# Designing an antibody Fv against translation initiation factor IF-1

The target is IF-1 from the Patescibacteria group: MSDQKQKEDGTIIDALPDTKFKVKLNDGREILAYLAGKMRINYIKVMIGDKVTLELSPDGTKGRIIFRK

The starting antibody Fv is: VH: QVQLQQSGPGLVKPSQTLSLTCGISGDSITSIDSEWNWLRQSPSRGLEWLGRTYYSYKWYNDYAVSMKSRITINPDTSRNQFSLQLNSVTPEDTAVYYCARLYLLDEENLVWAFDVWGRGTLVTVSS VL: QSVLTQPPSASGTPGQRVTISCSGSSSISNIRYVNWYQQVPGKPPKLLIYYNSKRPSGVSDRFSGSKSGTSASLAISGLQSEDEADYYCEAYDRSLRAYVFGGGTKLTVL

The site spans the target's N-terminal stretch, strands carrying Leu16, Leu32, Tyr34 and Arg64, and a loop from Ser57 to Lys62. All structures and binding effects here come from computation, not measurement. Each chain is numbered sequentially. Antibody residues are marked heavy or light, and each step modifies the working design, the best so far.

## 1. Light Y99Q

Can glutamine replace this CDR-L3 tyrosine?

Predicted binding is reduced. Light Tyr99 hydrogen-bonds to target Asp59. Glutamine can also donate a hydrogen bond but may lack the reach, though the variant's pose is too uncertain to tell.

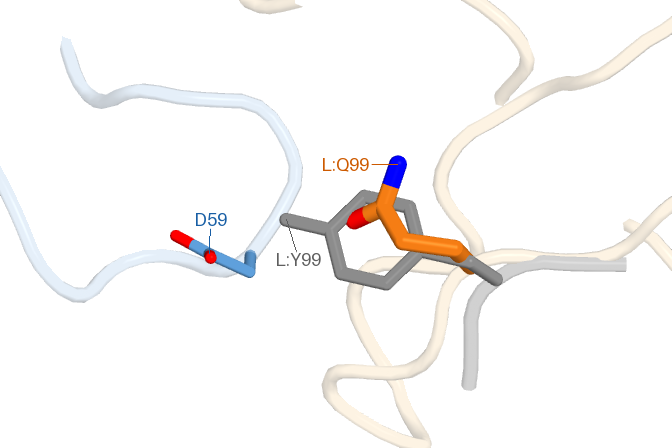
Light Y99Q overlaid on the earlier pose by target Asp59, with the old side chain gray, the new orange and the target blue. These views use one predicted model apiece and draw its polar contacts as dashes; only those that persist from model to model count as bonds in the text.

## 2. Light Y92V

What happens when another CDR-L3 tyrosine shrinks to valine?

The variant is predicted to bind much more weakly, and cannot be placed reliably. Light Tyr92 rests against target Pro58 and Asp59. Aromatic rings stack well on proline, and valine probably cannot cover the same surface.

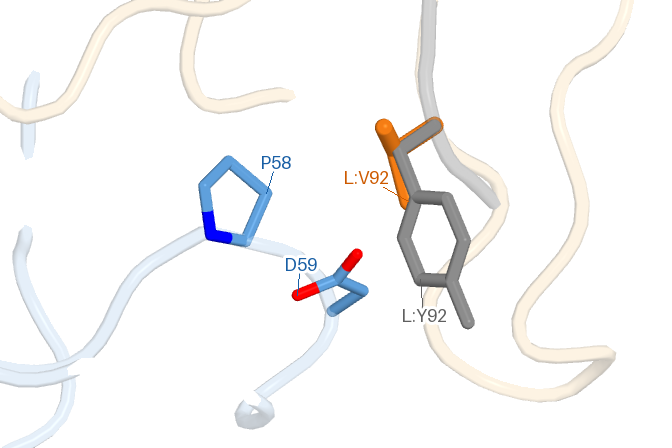
Light Y92V overlaid on the earlier pose by target Pro58 and Asp59.

## 3. Heavy I32L/light Y99M

How does leucine in CDR-H1 fare alongside methionine in CDR-L3?

Predicted binding is reduced, with no dependable pose. Heavy Ile32 lies against target Lys20 and Leu32, and leucine keeps its hydrophobic character. Methionine lacks the hydroxyl that light Tyr99 offers target Asp59, but this step cannot separate the swaps.

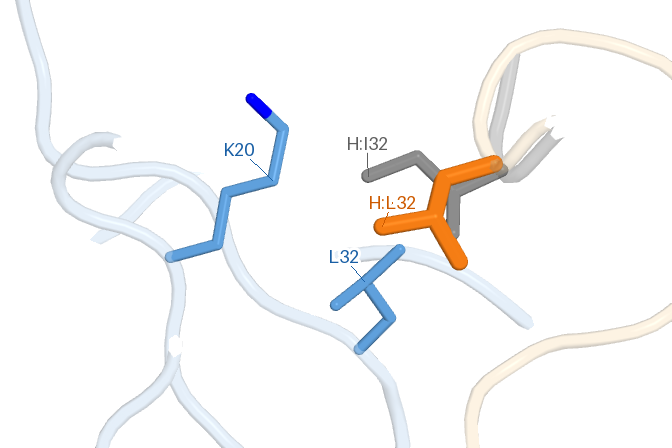
Heavy I32L overlaid on the earlier pose by target Lys20 and Leu32.

## 4. Heavy R52F/N109S

What follows from phenylalanine in CDR-H2 and serine in CDR-H3?

The pair is predicted to bind more weakly. Phenylalanine cannot reproduce heavy Arg52's salt bridge to target Asp59, and serine may be too short for heavy Asn109's hydrogen bond to target Lys5. Either could matter, and the new contacts are uncertain.

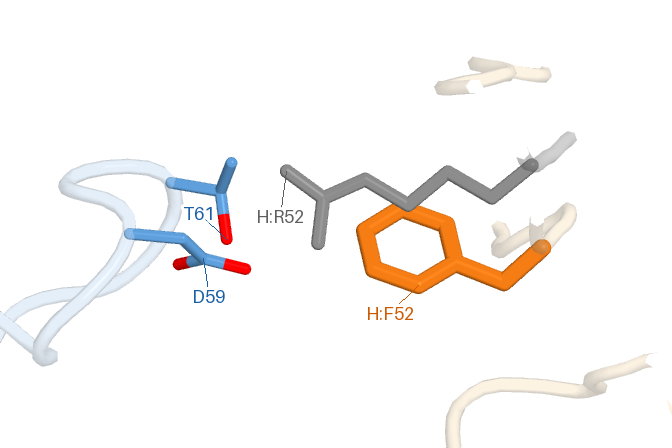
Heavy R52F near target Asp59 and Thr61.

## 5. Heavy E108D/L110I

Does CDR-H3 accept two conservative swaps?

Predicted binding is reduced, and the pose is unresolved. Heavy Glu108 forms a salt bridge and backbone hydrogen bond with target Arg64, while heavy Leu110 nestles among target Tyr34, Leu56, Ser57, Gly63 and Arg64. Aspartate's shorter reach or isoleucine's earlier branching could spoil this fit.

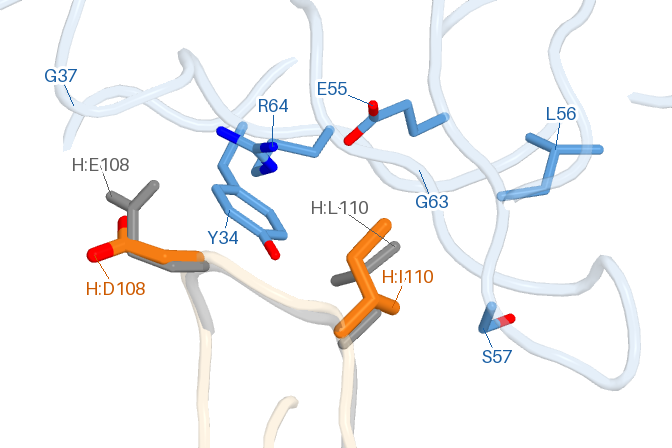
Heavy E108D/L110I near target Tyr34, Leu56, Ser57, Gly63 and Arg64.

## 6. Heavy Y57M/light Y92N

Can methionine and asparagine stand in for tyrosines in CDR-H2 and CDR-L3?

This variant is predicted to bind more weakly and has no convincing pose. Heavy Tyr57 covers target Leu16, Phe21, Lys22 and Leu32 and hydrogen-bonds to the Phe21 backbone, while light Tyr92 covers target Pro58. Losing either ring could explain the result.

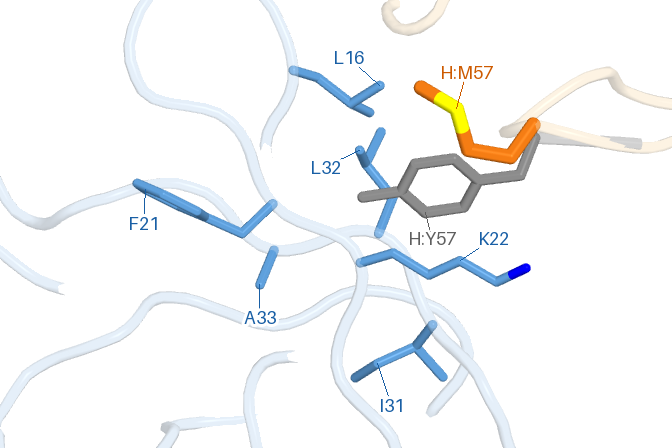
Heavy Y57M overlaid on the earlier pose by target Leu16, Phe21, Lys22 and Leu32.

## 7. Heavy Y57F/light R32F

What does phenylalanine do in both CDR-H2 and CDR-L1?

Predicted binding is improved, and the pair enters the working design. Heavy Phe57 loses the hydrogen bond to target Phe21 but packs against target Leu16, Lys22, Ile31 and Leu32, a largely hydrophobic patch. Light Phe32 keeps arginine's contacts with target Gln4, Lys5 and Pro58, shedding both a salt bridge to Asp3 and a like charge beside Lys5.

Nearby, heavy Glu35 trades a salt bridge with target Lys62 for a hydrogen bond to Thr61. Better nonpolar packing or less repulsion may help, but neither swap is tested alone.

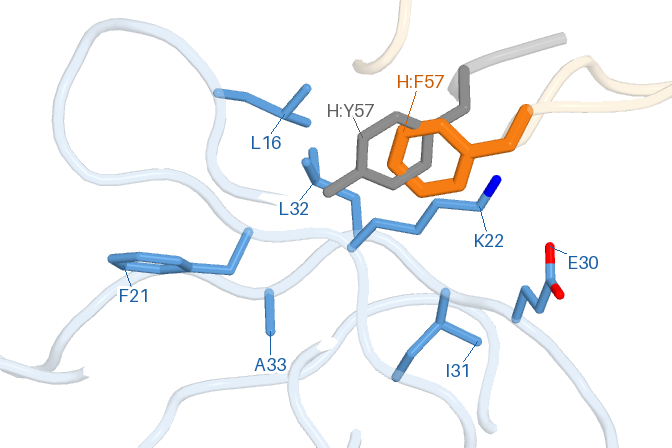
Heavy Y57F against target Leu16, Lys22, Ile31 and Leu32.

## 8. Light Y92R

How does a positive charge fare beside target Asp59?

Predicted binding is sharply reduced, leaving no trustworthy pose. Arginine could in principle pair with the aspartate, but it gives up the ring against target Pro58, which seems to matter more.

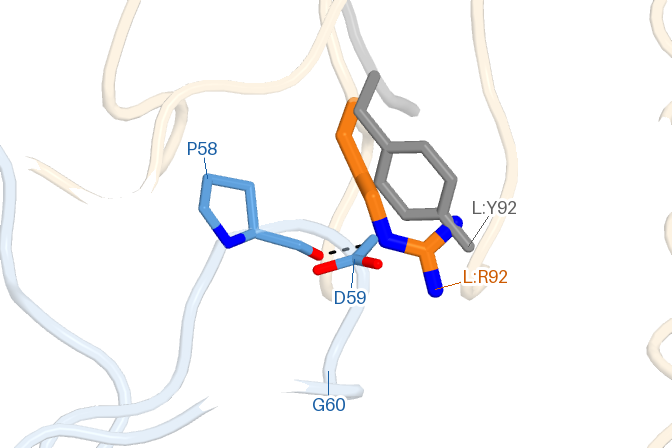
Light Y92R near target Pro58, Asp59 and Gly60.

## 9. Light I28Q

What if this CDR-L1 isoleucine becomes polar?

Predicted binding is essentially unchanged, so isoleucine stays. Neither residue touches the target consistently. Elsewhere, hydrogen bonding to target Tyr34 shifts from the CDR-H3 backbone to heavy Asp33, without net benefit.

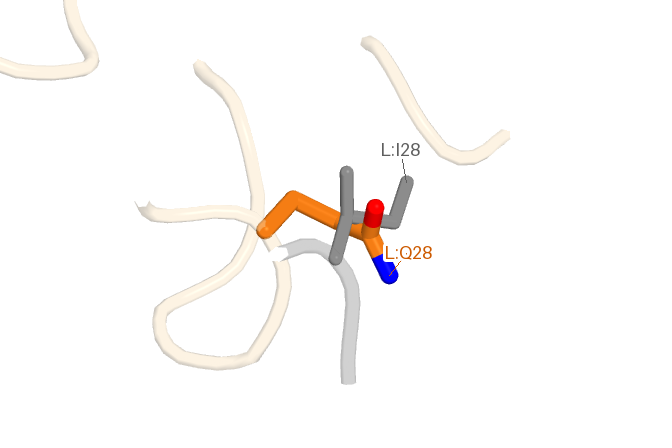
Light I28Q, with no target residue close enough to draw.

## 10. Light I31L

Does different branching matter at this CDR-L1 position?

The swap leaves predicted binding about the same and is not kept. Isoleucine has no lasting target contact, and leucine only grazes target Asp3, probably too little to count.

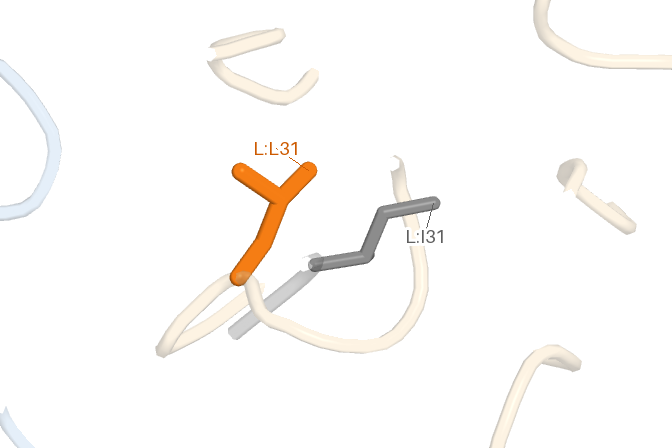
Light I31L, with no target residue near enough to show.

## 11. Heavy W112Q

What happens when CDR-H3 exchanges tryptophan for glutamine?

The variant is predicted to bind much more tightly and becomes the working design. Tryptophan leans on target Lys62, whereas glutamine hydrogen-bonds to target Thr61. Heavy Glu35 regains its salt bridge to Lys62, and heavy Asp33 and Leu104 engage target Tyr34 as other CDR-H3 contacts with it lapse. A smaller, polar side chain plausibly suits this polar loop and leaves Lys62 room to pair.

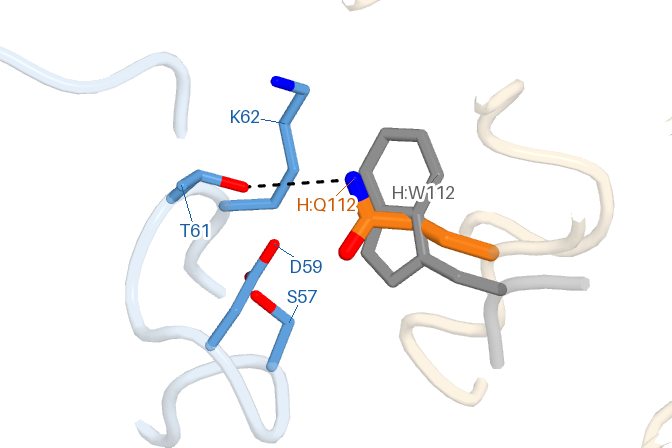
Heavy W112Q near target Ser57, Asp59, Thr61 and Lys62.

## 12. Heavy I32L

How does this CDR-H1 swap behave on its own?

Predicted binding is improved, and leucine is carried forward. Both residues pack against target Leu32 and make a backbone hydrogen bond to target Lys62, while heavy Tyr54 and Asp62 lose their links to target Arg29. These contacts do not explain the gain. The result casts suspicion on light Y99M in step 3, although the background has since changed.

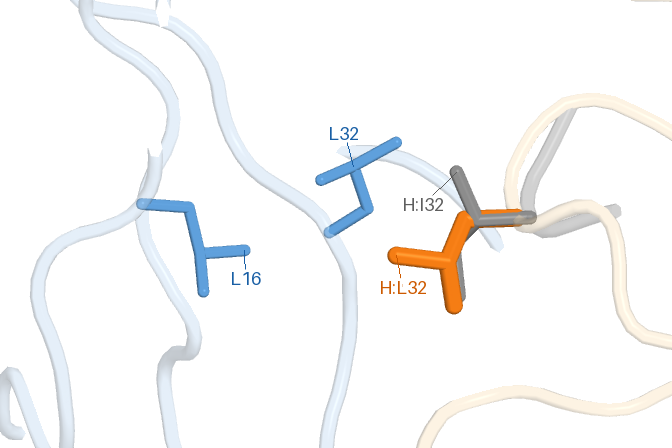
Heavy I32L near target Leu16 and Leu32.

## 13. Heavy L110Q

Can a polar side chain occupy this CDR-H3 position?

Predicted binding is about level, so leucine remains. Leucine touches target Glu55 through Ser57 and Lys62 through Arg64. Glutamine loses Glu55 and Leu56 but hydrogen-bonds to the target's Gly63 backbone, and heavy Asn109 adds a backbone hydrogen bond to target Lys5. The new bonds may offset the lost packing.

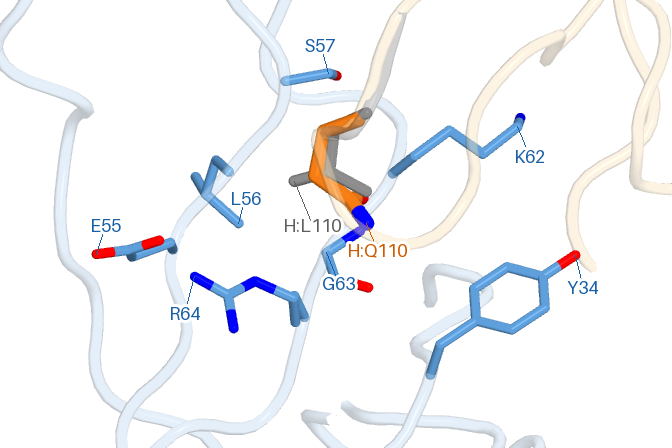
Heavy L110Q near target Glu55, Leu56, Ser57, Gly63 and Arg64.

## 14. Light Y92S

Is a small hydroxyl-bearing residue enough here?

The serine variant is predicted to bind more weakly. It still touches target Pro58 but no longer Asp59, suggesting that a hydroxyl cannot replace the ring's breadth. Light Lys67 also loses its salt bridge to target Asp3, and light Arg97 approaches the like-charged target Arg29.

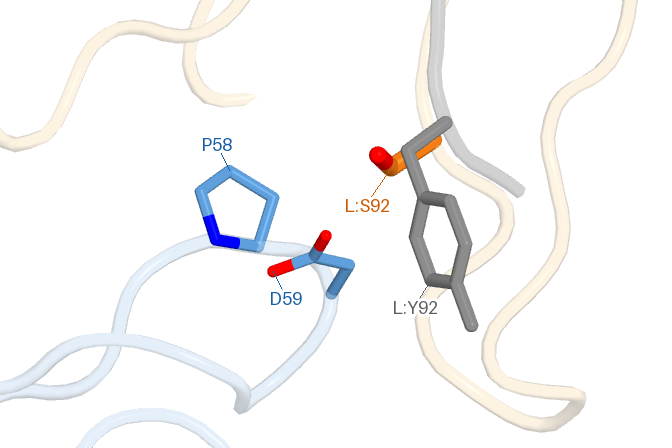
Light Y92S beside target Pro58 and Asp59.

## 15. Heavy Y54W/light Y92L

What comes of a larger ring in CDR-H2 with leucine in CDR-L3?

Predicted binding is reduced. Heavy Trp54 keeps tyrosine's contact with target Thr61, and light Leu92 still meets target Pro58 and Asp59. However, heavy Gln112 loses its hydrogen bond to Thr61, and light Tyr99 its packing on Asp59. Either swap may unsettle the grip on this loop.

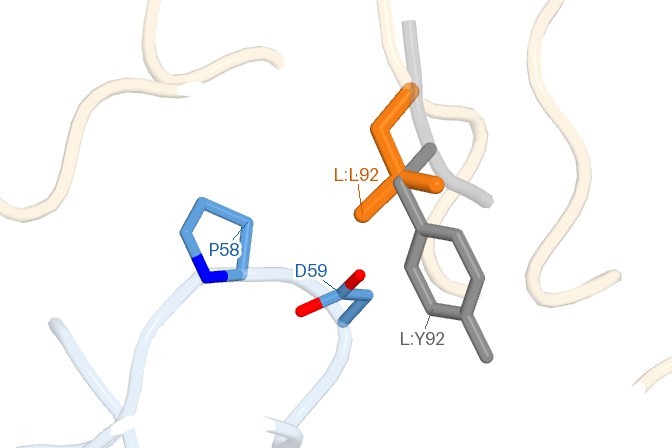
Light Y92L beside target Pro58 and Asp59.

## 16. Heavy L110F

How does an aromatic ring fit in place of this leucine?

With phenylalanine, the Fv is predicted to bind more weakly. The ring reaches target Tyr34 but gives up Lys62 and Gly63, and heavy Asp33 loses its hydrogen bond to Tyr34. Since glutamine is tolerated, size and shape probably matter more here than hydrophobicity.

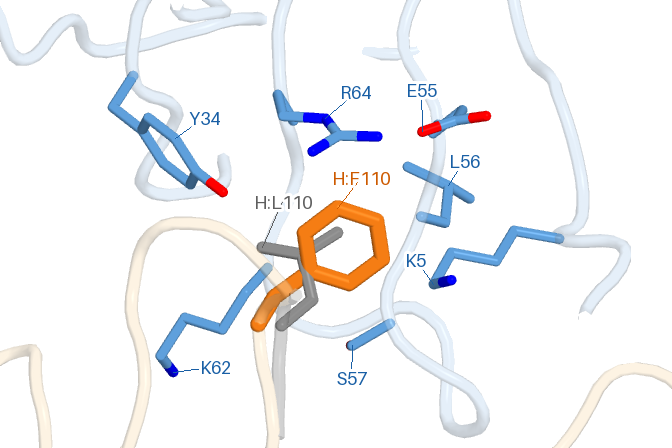
Heavy L110F near target Tyr34, Glu55, Leu56, Ser57 and Arg64.

## 17. Heavy S56T/light Y99K

What do threonine in CDR-H2 and lysine in CDR-L3 do together?

Predicted binding is greatly reduced. Heavy Ser56 hydrogen-bonds to the backbone of target Glu30, which threonine only brushes. Light Tyr99 packs against and hydrogen-bonds to target Asp59, which lysine scarcely reaches despite its opposite charge. Heavy Gln112's bond to target Thr61 also disappears. The blame cannot be assigned to one swap.

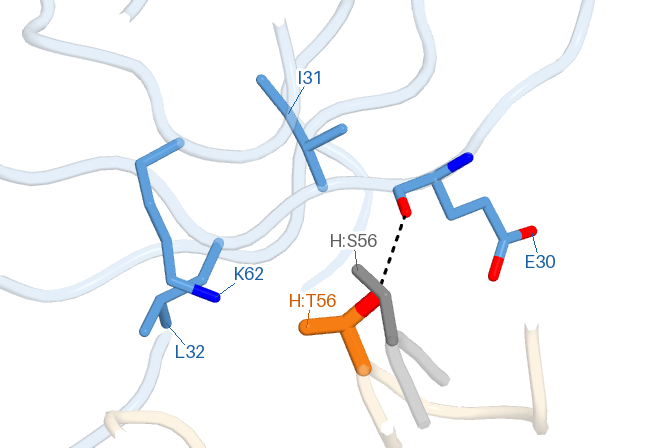
Heavy S56T near target Glu30, Ile31, Leu32 and Lys62.

## The resulting design

The best design, from step 12, carries heavy I32L/Y57F/W112Q and light R32F. It has a confidently modelled interface and is predicted to bind much more tightly than the starting Fv.

Its sequence is: VH: QVQLQQSGPGLVKPSQTLSLTCGISGDSITSLDSEWNWLRQSPSRGLEWLGRTYYSFKWYNDYAVSMKSRITINPDTSRNQFSLQLNSVTPEDTAVYYCARLYLLDEENLVQAFDVWGRGTLVTVSS VL: QSVLTQPPSASGTPGQRVTISCSGSSSISNIFYVNWYQQVPGKPPKLLIYYNSKRPSGVSDRFSGSKSGTSASLAISGLQSEDEADYYCEAYDRSLRAYVFGGGTKLTVL

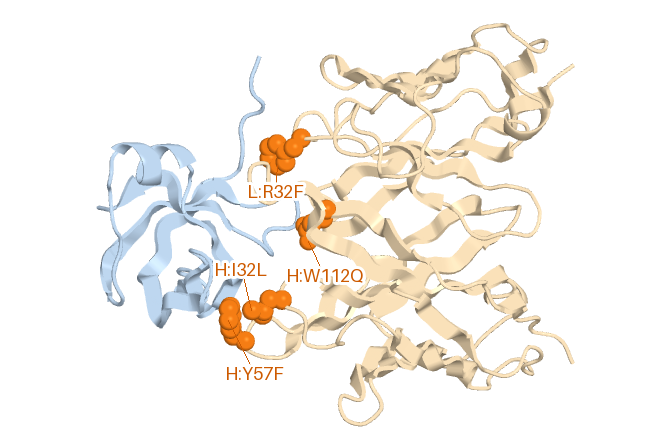
The final complex, with the target pale blue, the binder pale orange and changed side chains as orange spheres.

## What this target wants

The predictions favor a close grip on the target's Ser57 to Lys62 loop. Light Tyr92 supplies a ring against Pro58, while light Tyr99 and heavy Arg52 hold Asp59 through a hydrogen bond and a salt bridge. Heavy Gln112, the clearest single gain, bonds to Thr61, and heavy Glu35 pairs with Lys62.

Around target Leu16 and Leu32, the favored residues are hydrophobic: heavy Leu32 and Phe57, with heavy Ser56 bonding to the nearby target backbone. Heavy position 110 accepts a medium-sized leucine or glutamine, next to heavy Glu108's salt bridge with target Arg64. Neutral light Phe32 sits by target Lys5 and Pro58, though its benefit is seen only together with heavy Phe57.

The predictions argue against replacing light Tyr92 or Tyr99, even with positive residues near target Asp59, and against bulky rings at heavy 110 or 112. Swaps at light 28 and 31, on the fringe of the site, bring no predicted gain.